# Fitting an antibody to ThiS

How do you grip a surface where oily side chains sit among charged ones? Nonpolar groups favor burial, while charges give up their water reluctantly unless a partner awaits them. That is the problem posed by this site on ThiS, a thiamine biosynthesis protein from Streptomyces.

The target sequence: MKLHFTGTLQRFVDFDPVLTLPAGTLAETLRRAEERYPRLRPVLRDNGGRLRRTHRVVLNGELLASPDDDLMLRDGDTVEILTAIAGG

The starting antibody Fv: VH: QVQLVQSGAEVKKPGESLKISCKGSGYTFTDYIIGWVRQKPGKGLEWVGIIILRNGDTRYSPSFQGLVTFSADKSSSTAYLQWSSLQASDTAIYYCARDLEPKRPGELGVWGQGTTVTVSS VL: QSVLTQPPSASGTPGQRVTISCSGGSSDNEILFVNWYQQLPATAPKLLIYNNNERLSGVSDRFSGSKSGTSASLAISGLQSVDEADYFCAAETLFGDGDLFGGGTKLTVL

A model of the two together, with the target as the first chain:
Amino acid sequence: MKLHFTGTLQRFVDFDPVLTLPAGTLAETLRRAEERYPRLRPVLRDNGGRLRRTHRVVLNGELLASPDDDLMLRDGDTVEILTAIAGG
Amino acid sequence: QVQLVQSGAEVKKPGESLKISCKGSGYTFTDYIIGWVRQKPGKGLEWVGIIILRNGDTRYSPSFQGLVTFSADKSSSTAYLQWSSLQASDTAIYYCARDLEPKRPGELGVWGQGTTVTVSS
Amino acid sequence: QSVLTQPPSASGTPGQRVTISCSGGSSDNEILFVNWYQQLPATAPKLLIYNNNERLSGVSDRFSGSKSGTSASLAISGLQSVDEADYFCAAETLFGDGDLFGGGTKLTVL
């Protein structure tokens, strides 16, 4: 599967925004990205270890309203993570 | 040993062009991002922008967008900062800097000595 | 639009502990990955502390960093005359809208 970091998140993945990863859960996919780019974890996660509400998850072009850590991803899937910027 | 060596001081008039250099040595040049930082006389540090040497992509601070151009020559391990038309407000010291590690941008662990640019009529 | 704010000056006497603050962002737009640079007169900046509290190899353990949400701190213990310099914080914000460098603090050793 492919994991995309876009917008302001690119600076935390060495401006190499596309990761090819094994299929698995959303949580597993994010964990693998955080292992490759350790600066991602405090950016993606709040103090409770949950995905920060300021980020959006787009699965195969569809915005997920409440992305679940247990969401199963397939080898052909594309997931995009981006930060919703507060106005201005 | 890892080094960034910058070109010498420049004295210019408003409207003139200028290209300054930053030569990297002691490391694999294309593995890192080069950042450019401005310091006006008696002032603090300001980001000018970055060049991503792996692919040649550039990112400029909004204050510098359209005012400067970054480039690099991979064969000589040299990055460049260029103005097409200098202004008096461009008078400053310009630093190039490299990240401490390839995957940790913004942690400027290696600095050039700076190039002083003076723009006056 | 976010700004990193430092006091313009700080002072201490030899042997004392001095703290330099750096603040920015908001509760929803926290500062992240705070770095601290020392600039001695007429020299390039030097990285001291990165990733909030990690010392660069070769930097004295008299220097320490800390971070909380919207503020960060550089502490210098056992102050020495050679510590007299300008100190700059740098940080990211969650929205990516912050100034990369603070305005700097001139430290005077009395």
């Amino acid at each position: 599967m492919k994991l995309h970091f876009t917008g302001t998140l690119q600076r935390f993945v060495d401006f190499d925004p596309v990761l090819t990863l094994p299929a698995g859960t959303l949580a597993e996919t994010l964990r693998r990205a955080e292992e490759r780019y350790p600066r991602l974890r405090p950016v993606l996660r709040d103090n409770g270890g949950r995905l920060r509400r300021t980020h959006r998850v787009v699965l195969n072009g569809e915005l997920l309203a409440s992305p679940d850590d247990d969401l199963m991803l397939r080898d052909g899937d594309t997931v995009e993570i981006l930060t919703a910027i507060a106005g201005g | 040993q890892v080094q960034l060596v910058q070109s010498g001081a420049e004295v210019k008039k408003p409207g003139e062009s200028l290209k300054i250099s930053c030569k990297g040595s002691g490391y694999t040049f294309t593995d890192y991002i080069i950042g450019w930082v401005r310091q006006k006389p008696g002032k603090g540090l300001e980001w000018v922008g970055i060049i991503i040497l792996r692919n040649g992509d550039t990112r400029y601070s909004p204050s510098f967008q359209g005012l400067v151009t970054f480039s690099a020559d991979k064969s000589s391990s040299t990055a460049y900062l260029q103005w097409s038309s200098l202004q008096a407000s461009d008078t400053a010291i310009y630093y190039c800097a490299r990240d401490l590690e390839p995957k940790r941008p913004g942690e400027l662990g290696v600095w050039g000595q700076g190039t002083t640019v003076t723009v006056s009529s | 639009q976010s700004v990193l704010t430092q006091p313009p000056s700080a002072s201490g006497t030899p042997g004392q502990r001095v703290t330099i603050s750096c603040s920015g962002g908001s509760s929803d737009n926290e500062i992240l990955f705070v770095n601290w640079y020392q600039q001695l007169p007429a020299t390039a900046p030097k990285l001291l502390i990165y990733n909030n509290n990690e010392r660069l190899s070769g930097v004295s353990d008299r220097f320490s960093g800390s971070k909380s949400g919207t503020s960060a701190s550089l502490a210098i213990s056992g102050l020495q005359s050679v510590d007299e310099a300008d100190y700059f914080c740098a940080a990211e914000t969650l929205f990516g809208d912050g100034d990369l460098f603070g305005g700097g603090t001139k430290l005077t050793v009395l």

Every structure and outcome here is computed, with binding judged from modelled complexes and never measured. Numbering runs sequentially along each chain. Antibody residues are marked VH or VL, and their partners belong to the target. Each trial is compared with the incumbent, the best design so far.

## The heavy-chain loops and their light-chain neighbors

VH P105, in CDR-H3, rests against target F15 and hydrogen-bonds to R39 through its backbone. Does P to S at position 105 leave predicted binding intact? Yes, essentially untouched, and the starting design remains the incumbent. Serine keeps the R39 bond and trades the F15 contact for a hydrogen bond to R11's backbone, apparently an even exchange.

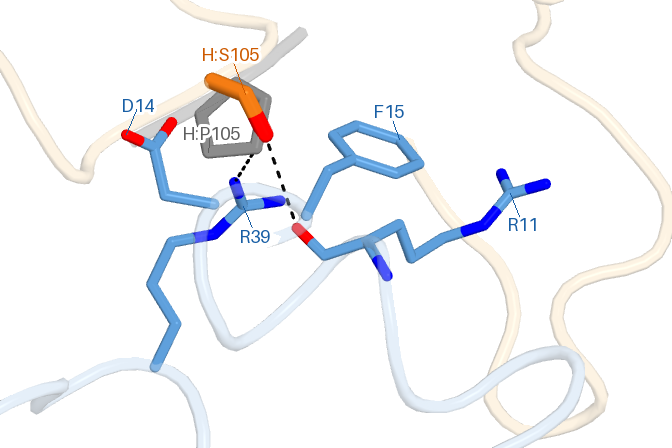
VH P to S at position 105 near target R11, D14, F15 and R39, with the old side chain gray, the new one orange and target residues blue. In every panel, a dashed line is a polar contact in that particular model; the text follows the consensus of the predictions, so the two can differ.

VH R59 hydrogen-bonds to Q10 and lies against F15, while VL E92 forms a salt bridge with R11 and touches F12. With R to S at position 59 and E to D at position 92, would you expect a stronger or weaker binder? Much weaker, by prediction, with no reliable pose. Both side chains shorten and may fall short of their partners, but we cannot apportion blame.

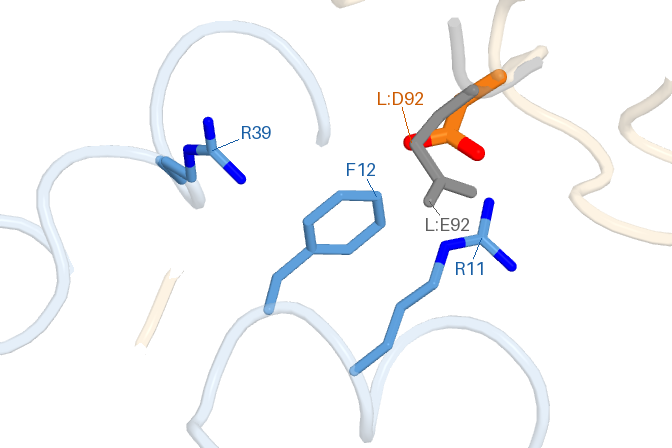
VL E to D at position 92, with target R11, F12 and R39.

VH K103 leans on Y37, and VL L32 on V43. Is the variant with K to N at position 103 and L to N at position 32 predicted to be the better binder? No, far worse, and its placement is uncertain. A small polar amide plausibly makes a poor substitute for either lysine's long chain or leucine's oily tip.

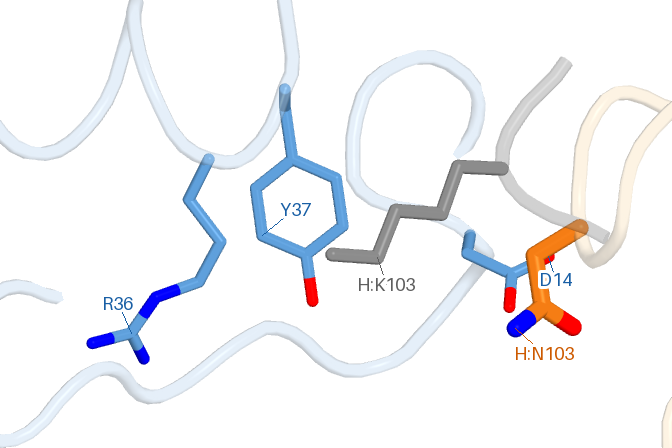
VH K to N at position 103, laid onto the earlier design's pose, with target D14, R36 and Y37.

VH R104 lies along target R39, and VL L32 still meets V43. Do R to D at position 104 and L to I at position 32 preserve modelled binding? Yes, at about the same level, so neither is adopted. Aspartate forms a salt bridge with R39, and isoleucine reaches P42 as well as V43. Elsewhere contacts come and go, with VL F33 losing V43 and VL T93 its bond to R11, which may offset the gains.

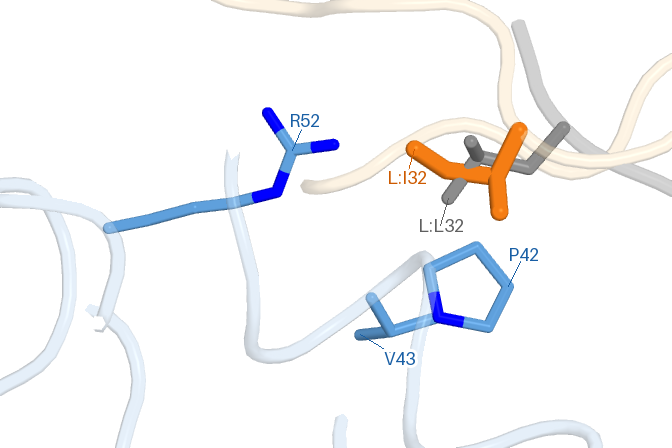
VL L to I at position 32, with target P42, V43 and R52.

VH I52, in CDR-H2, presses on F15, and VH R104 on R39. Would I to L at position 52 with R to K at position 104 make a stronger or weaker binder? The prediction is weaker, without a trustworthy pose. Both changes preserve chemical class, so shape may matter at one or both positions.

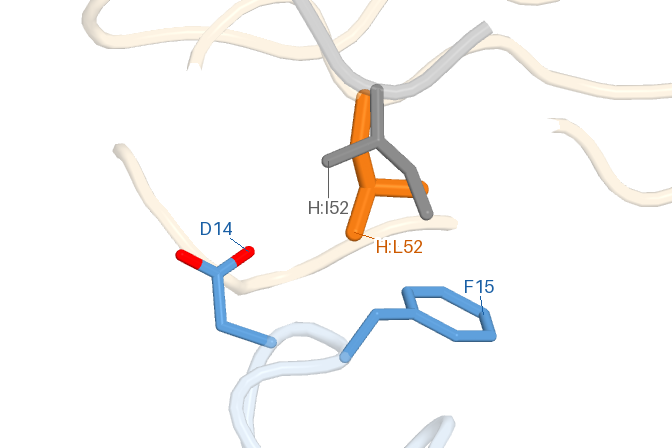
VH I to L at position 52, laid onto the earlier design's pose, with target D14 and F15.

## The patch around V43 and its rim

VL F33, in CDR-L1, nestles among F12, R39, P42 and V43. Is F to H at position 33 predicted to improve the binder? No, it is far worse, and the model finds no dependable pose. This change stands alone, so the lesson is cleaner: the largely nonpolar patch probably needs more than a smaller, polar ring can offer.

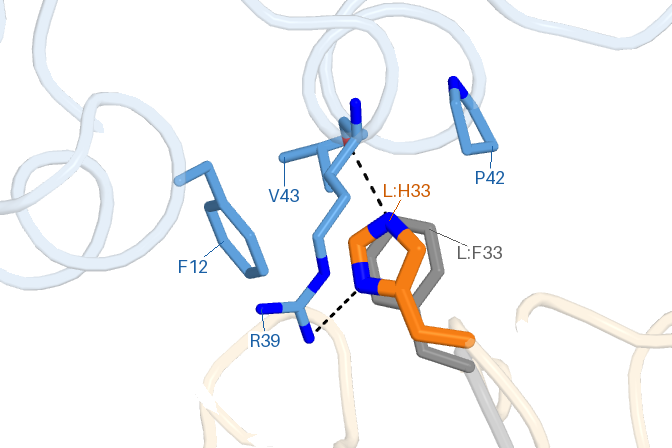
VL F to H at position 33, with target F12, R39, P42 and V43.

Return to VH P105, touching F15 and R39, and VL L32, touching V43. Does combining P to S at position 105 with L to I at position 32 leave predicted binding intact? Yes, and it improves it, so both enter the incumbent. Serine retains the backbone bond to R39, isoleucine spans P42 and V43, and VH E107 gains a salt bridge with R39, although VL T93 loses its R11 bond. Serine alone is neutral, which points toward isoleucine or the combination.

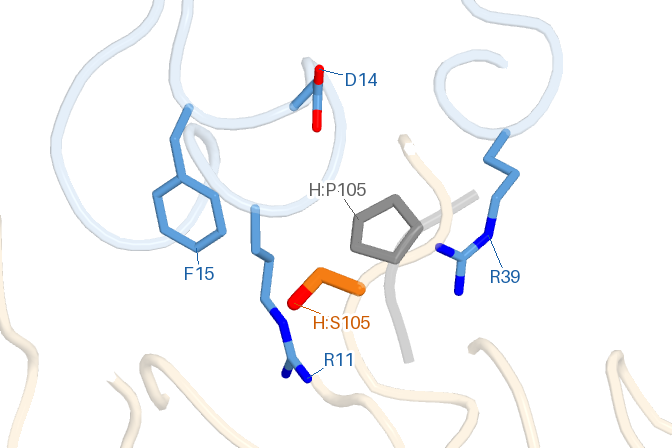
VH P to S at position 105, with target R11, D14, F15 and R39.

VH I33 touches F15, and VL E30 pairs with R52. With I to S at position 33 and E to R at position 30, is the expected binder stronger or weaker? Far weaker, with no convincing pose. Serine offers F15 little nonpolar surface, and arginine would face a like charge. Either could be responsible.

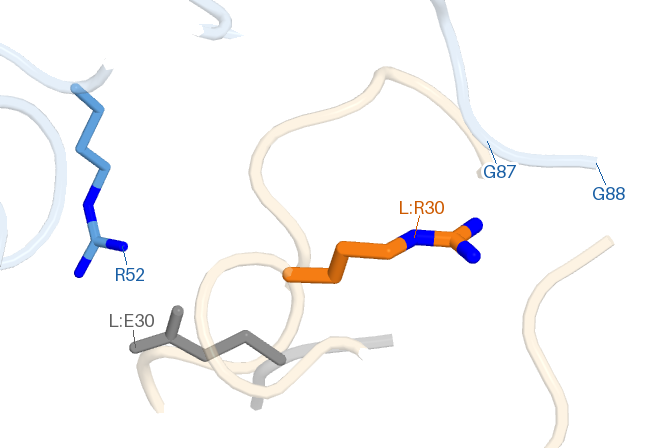
VL E to R at position 30, laid onto the earlier design's pose, with target R52, G87 and G88.

## Where the CDR3 loops meet the target

VH R104 contacts R39 despite their like charges, and VL F95 here lies against T83 and A86. Is the variant with R to H at position 104 and F to S at position 95 predicted to be better? No, worse. Histidine only grazes R39, and serine merely brushes T8, I85 and G87. The lost packing seems to outweigh any relief from repulsion, as well as new contacts from VH S105 and VL N51.

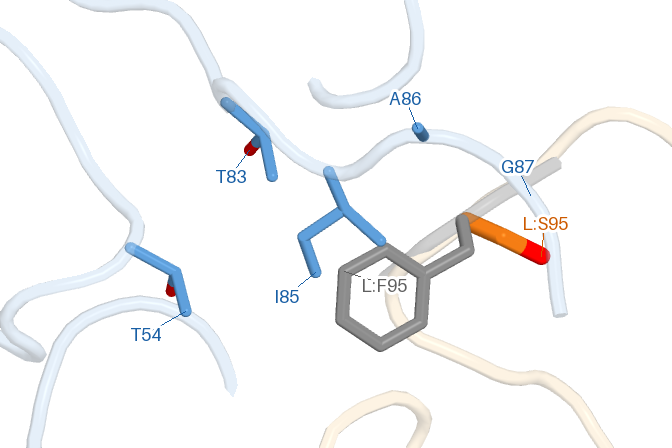
VL F to S at position 95, with target T54, T83, I85, A86 and G87.

VL G96 sits at the fringe, just skimming T8 and R11. Does G to V at position 96 keep modelled binding intact? Yes, and it improves it, so valine joins the incumbent. Yet it makes only glancing contact with T8, and the contacts do not explain the gain. Perhaps replacing flexible glycine steadies CDR-L3.

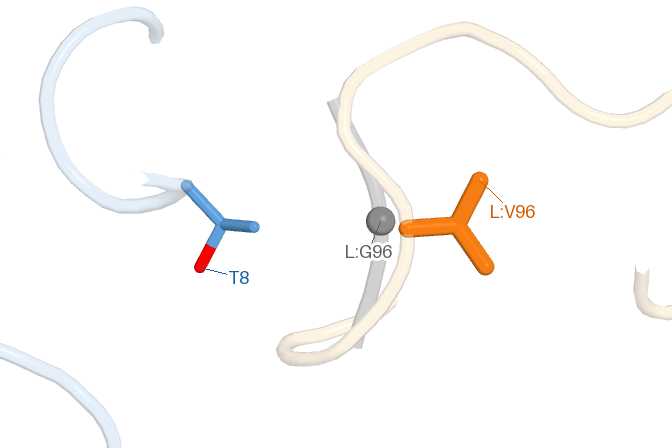
VL G to V at position 96, with target T8.

VL I32 covers P42 and V43, while VL G98 bonds to R11 through its backbone. Would you call the result of I to V at position 32 and G to L at position 98 stronger or weaker? Much weaker, the model says. Valine reaches only V43, leucine keeps the R11 bond, and VL F95 loses T54. Reduced coverage or a strained loop could each contribute.

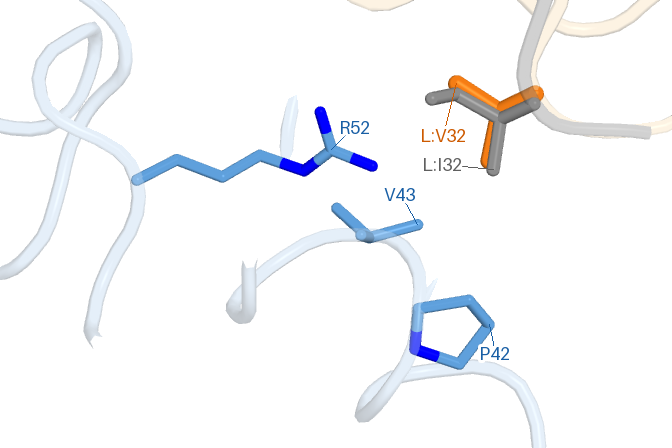
VL I to V at position 32, with target P42, V43 and R52.

VH K103 now touches D14 and Y37, close to positively charged R36. Is K to E at position 103 predicted to give the better binder? No, a worse one. Glutamate retains only D14, placing acid beside acid, which is probably unfavorable. VH S105 gains F15 but loses its R39 bond, while VH R59 loses F15 and VL L94 loses V43.

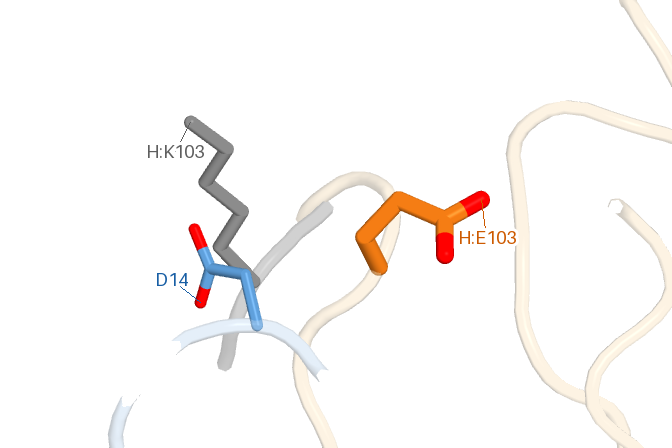
VH K to E at position 103, with the old binder laid onto the new pose and target D14 shown.

## From the nonpolar patch toward R11

VL I32 spans P42 and V43. VL L94 touches V43, R52 and H55, and its backbone bonds to T8. Do I to M at position 32 and L to I at position 94 leave predicted binding intact? Yes, essentially unchanged, and the incumbent stays. Methionine covers the same pair, while isoleucine keeps only R52. A new salt bridge from VL D97 to R11 may help offset this and the loss of CDR-H3 packing against Y37 and R39.

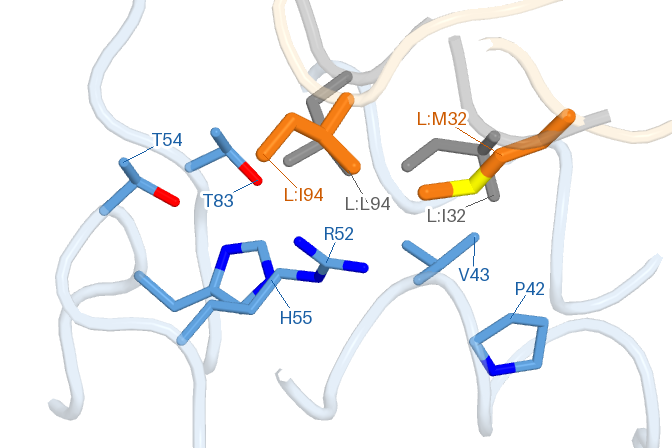
VL L to I at position 94 and I to M at position 32, with target P42, V43, R52, T54, H55 and T83.

VH S105 holds R39 through its backbone, and VL L94 still meets T8, V43, R52 and H55. After S to D at position 105 and L to D at position 94, would you expect stronger or weaker binding? Far weaker is the prediction. Neither aspartate keeps a stable target contact, and neighbors lose Y37, F12 and T54. Despite the nearby arginines, these spots may be too costly for a charge to shed its water.

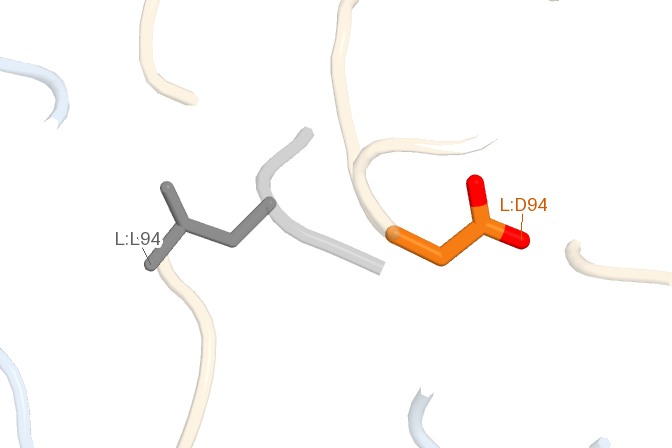
VL L to D at position 94, with the old binder laid onto the new pose and no target residue close enough to draw.

Consider VL I32 by itself, against P42 and V43. Is I to A at position 32 predicted to bind better? No, worse. Alanine touches F12 instead, and the heavy-chain contacts rearrange, with VH K103 trading Y37 for a salt bridge to D16. A methyl group is probably too small to cover the patch.

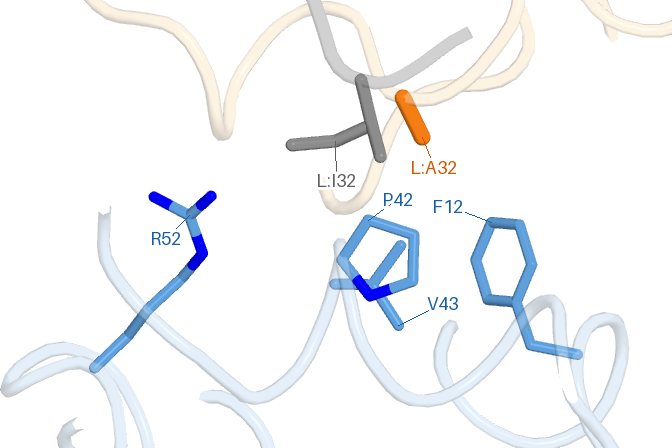
VL I to A at position 32, with target F12, P42, V43 and R52.

VH S105 has its backbone bond to R39, and VL D99 has a salt bridge with R11. Do S to N at position 105 and D to W at position 99 preserve computed binding? Yes, and they improve it, so both are kept. Asparagine retains the R39 bond, adds hydrogen bonds to R11 and D14, and nestles against R11 and F15. Tryptophan scarcely reaches R11, which now pairs with VL D97. The neutral amide's network is an attractive explanation, but neither change is tested alone.

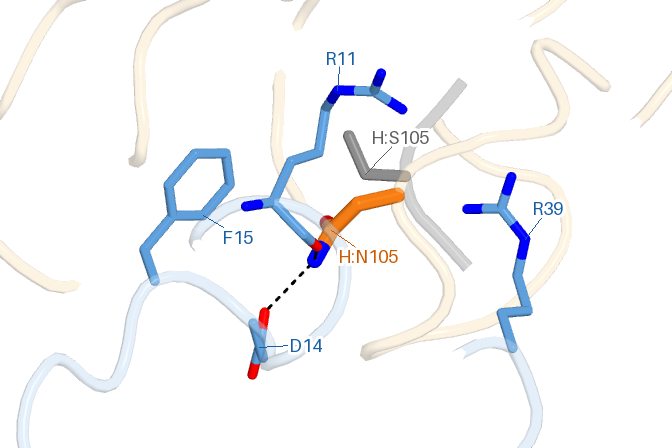
VH S to N at position 105, with target R11, D14, F15 and R39.

## The whole interface

This incumbent is the best design overall, predicted to be far better than the start, with moderate confidence in its interface. It carries P to N at position 105 in VH. In VL it carries L to I at position 32, G to V at position 96 and D to W at position 99.

Its sequence: VH: QVQLVQSGAEVKKPGESLKISCKGSGYTFTDYIIGWVRQKPGKGLEWVGIIILRNGDTRYSPSFQGLVTFSADKSSSTAYLQWSSLQASDTAIYYCARDLEPKRNGELGVWGQGTTVTVSS VL: QSVLTQPPSASGTPGQRVTISCSGGSSDNEIIFVNWYQQLPATAPKLLIYNNNERLSGVSDRFSGSKSGTSASLAISGLQSVDEADYFCAAETLFVDGWLFGGGTKLTVL

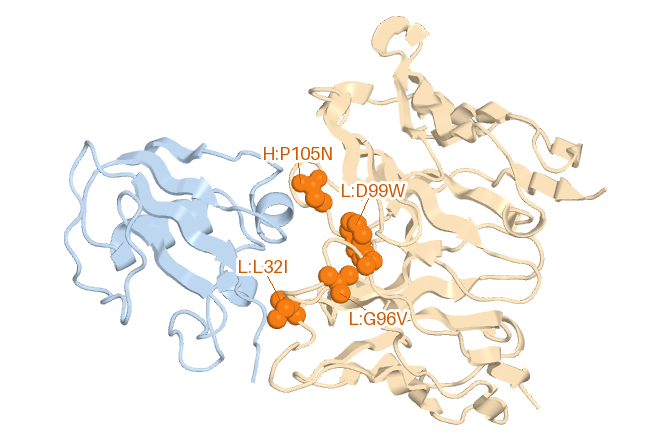
The whole final complex, with the target pale blue, the binder pale orange and side chains that differ from the start as orange spheres.

So what does ThiS want? The predictions favor nonpolar cover for F12, P42 and V43, with phenylalanine at VL 33 and isoleucine, or possibly methionine, at VL 32. Nearby, they favor a bulky aliphatic residue at VL 94, an aromatic one at VL 95 and valine over glycine at VL 96. Target F15 is covered by VH I50, I52 and R59, while a neutral amide at VH 105 can link R11, D14 and F15.

Around these patches, the favored design sets acids against the target's arginines: VL E30 with R52, VL E92 and D97 with R11, and VL E92 and VH E107 with R39. VH R54 answers target D14.

The predictions argue most directly against histidine at VL 33, alanine at VL 32 and glutamate at VH 103. More tentatively, since the evidence comes from paired changes, they discourage shortening the long polar side chains, reversing the charge at VL 30, or placing aspartate at VL 94 and VH 105.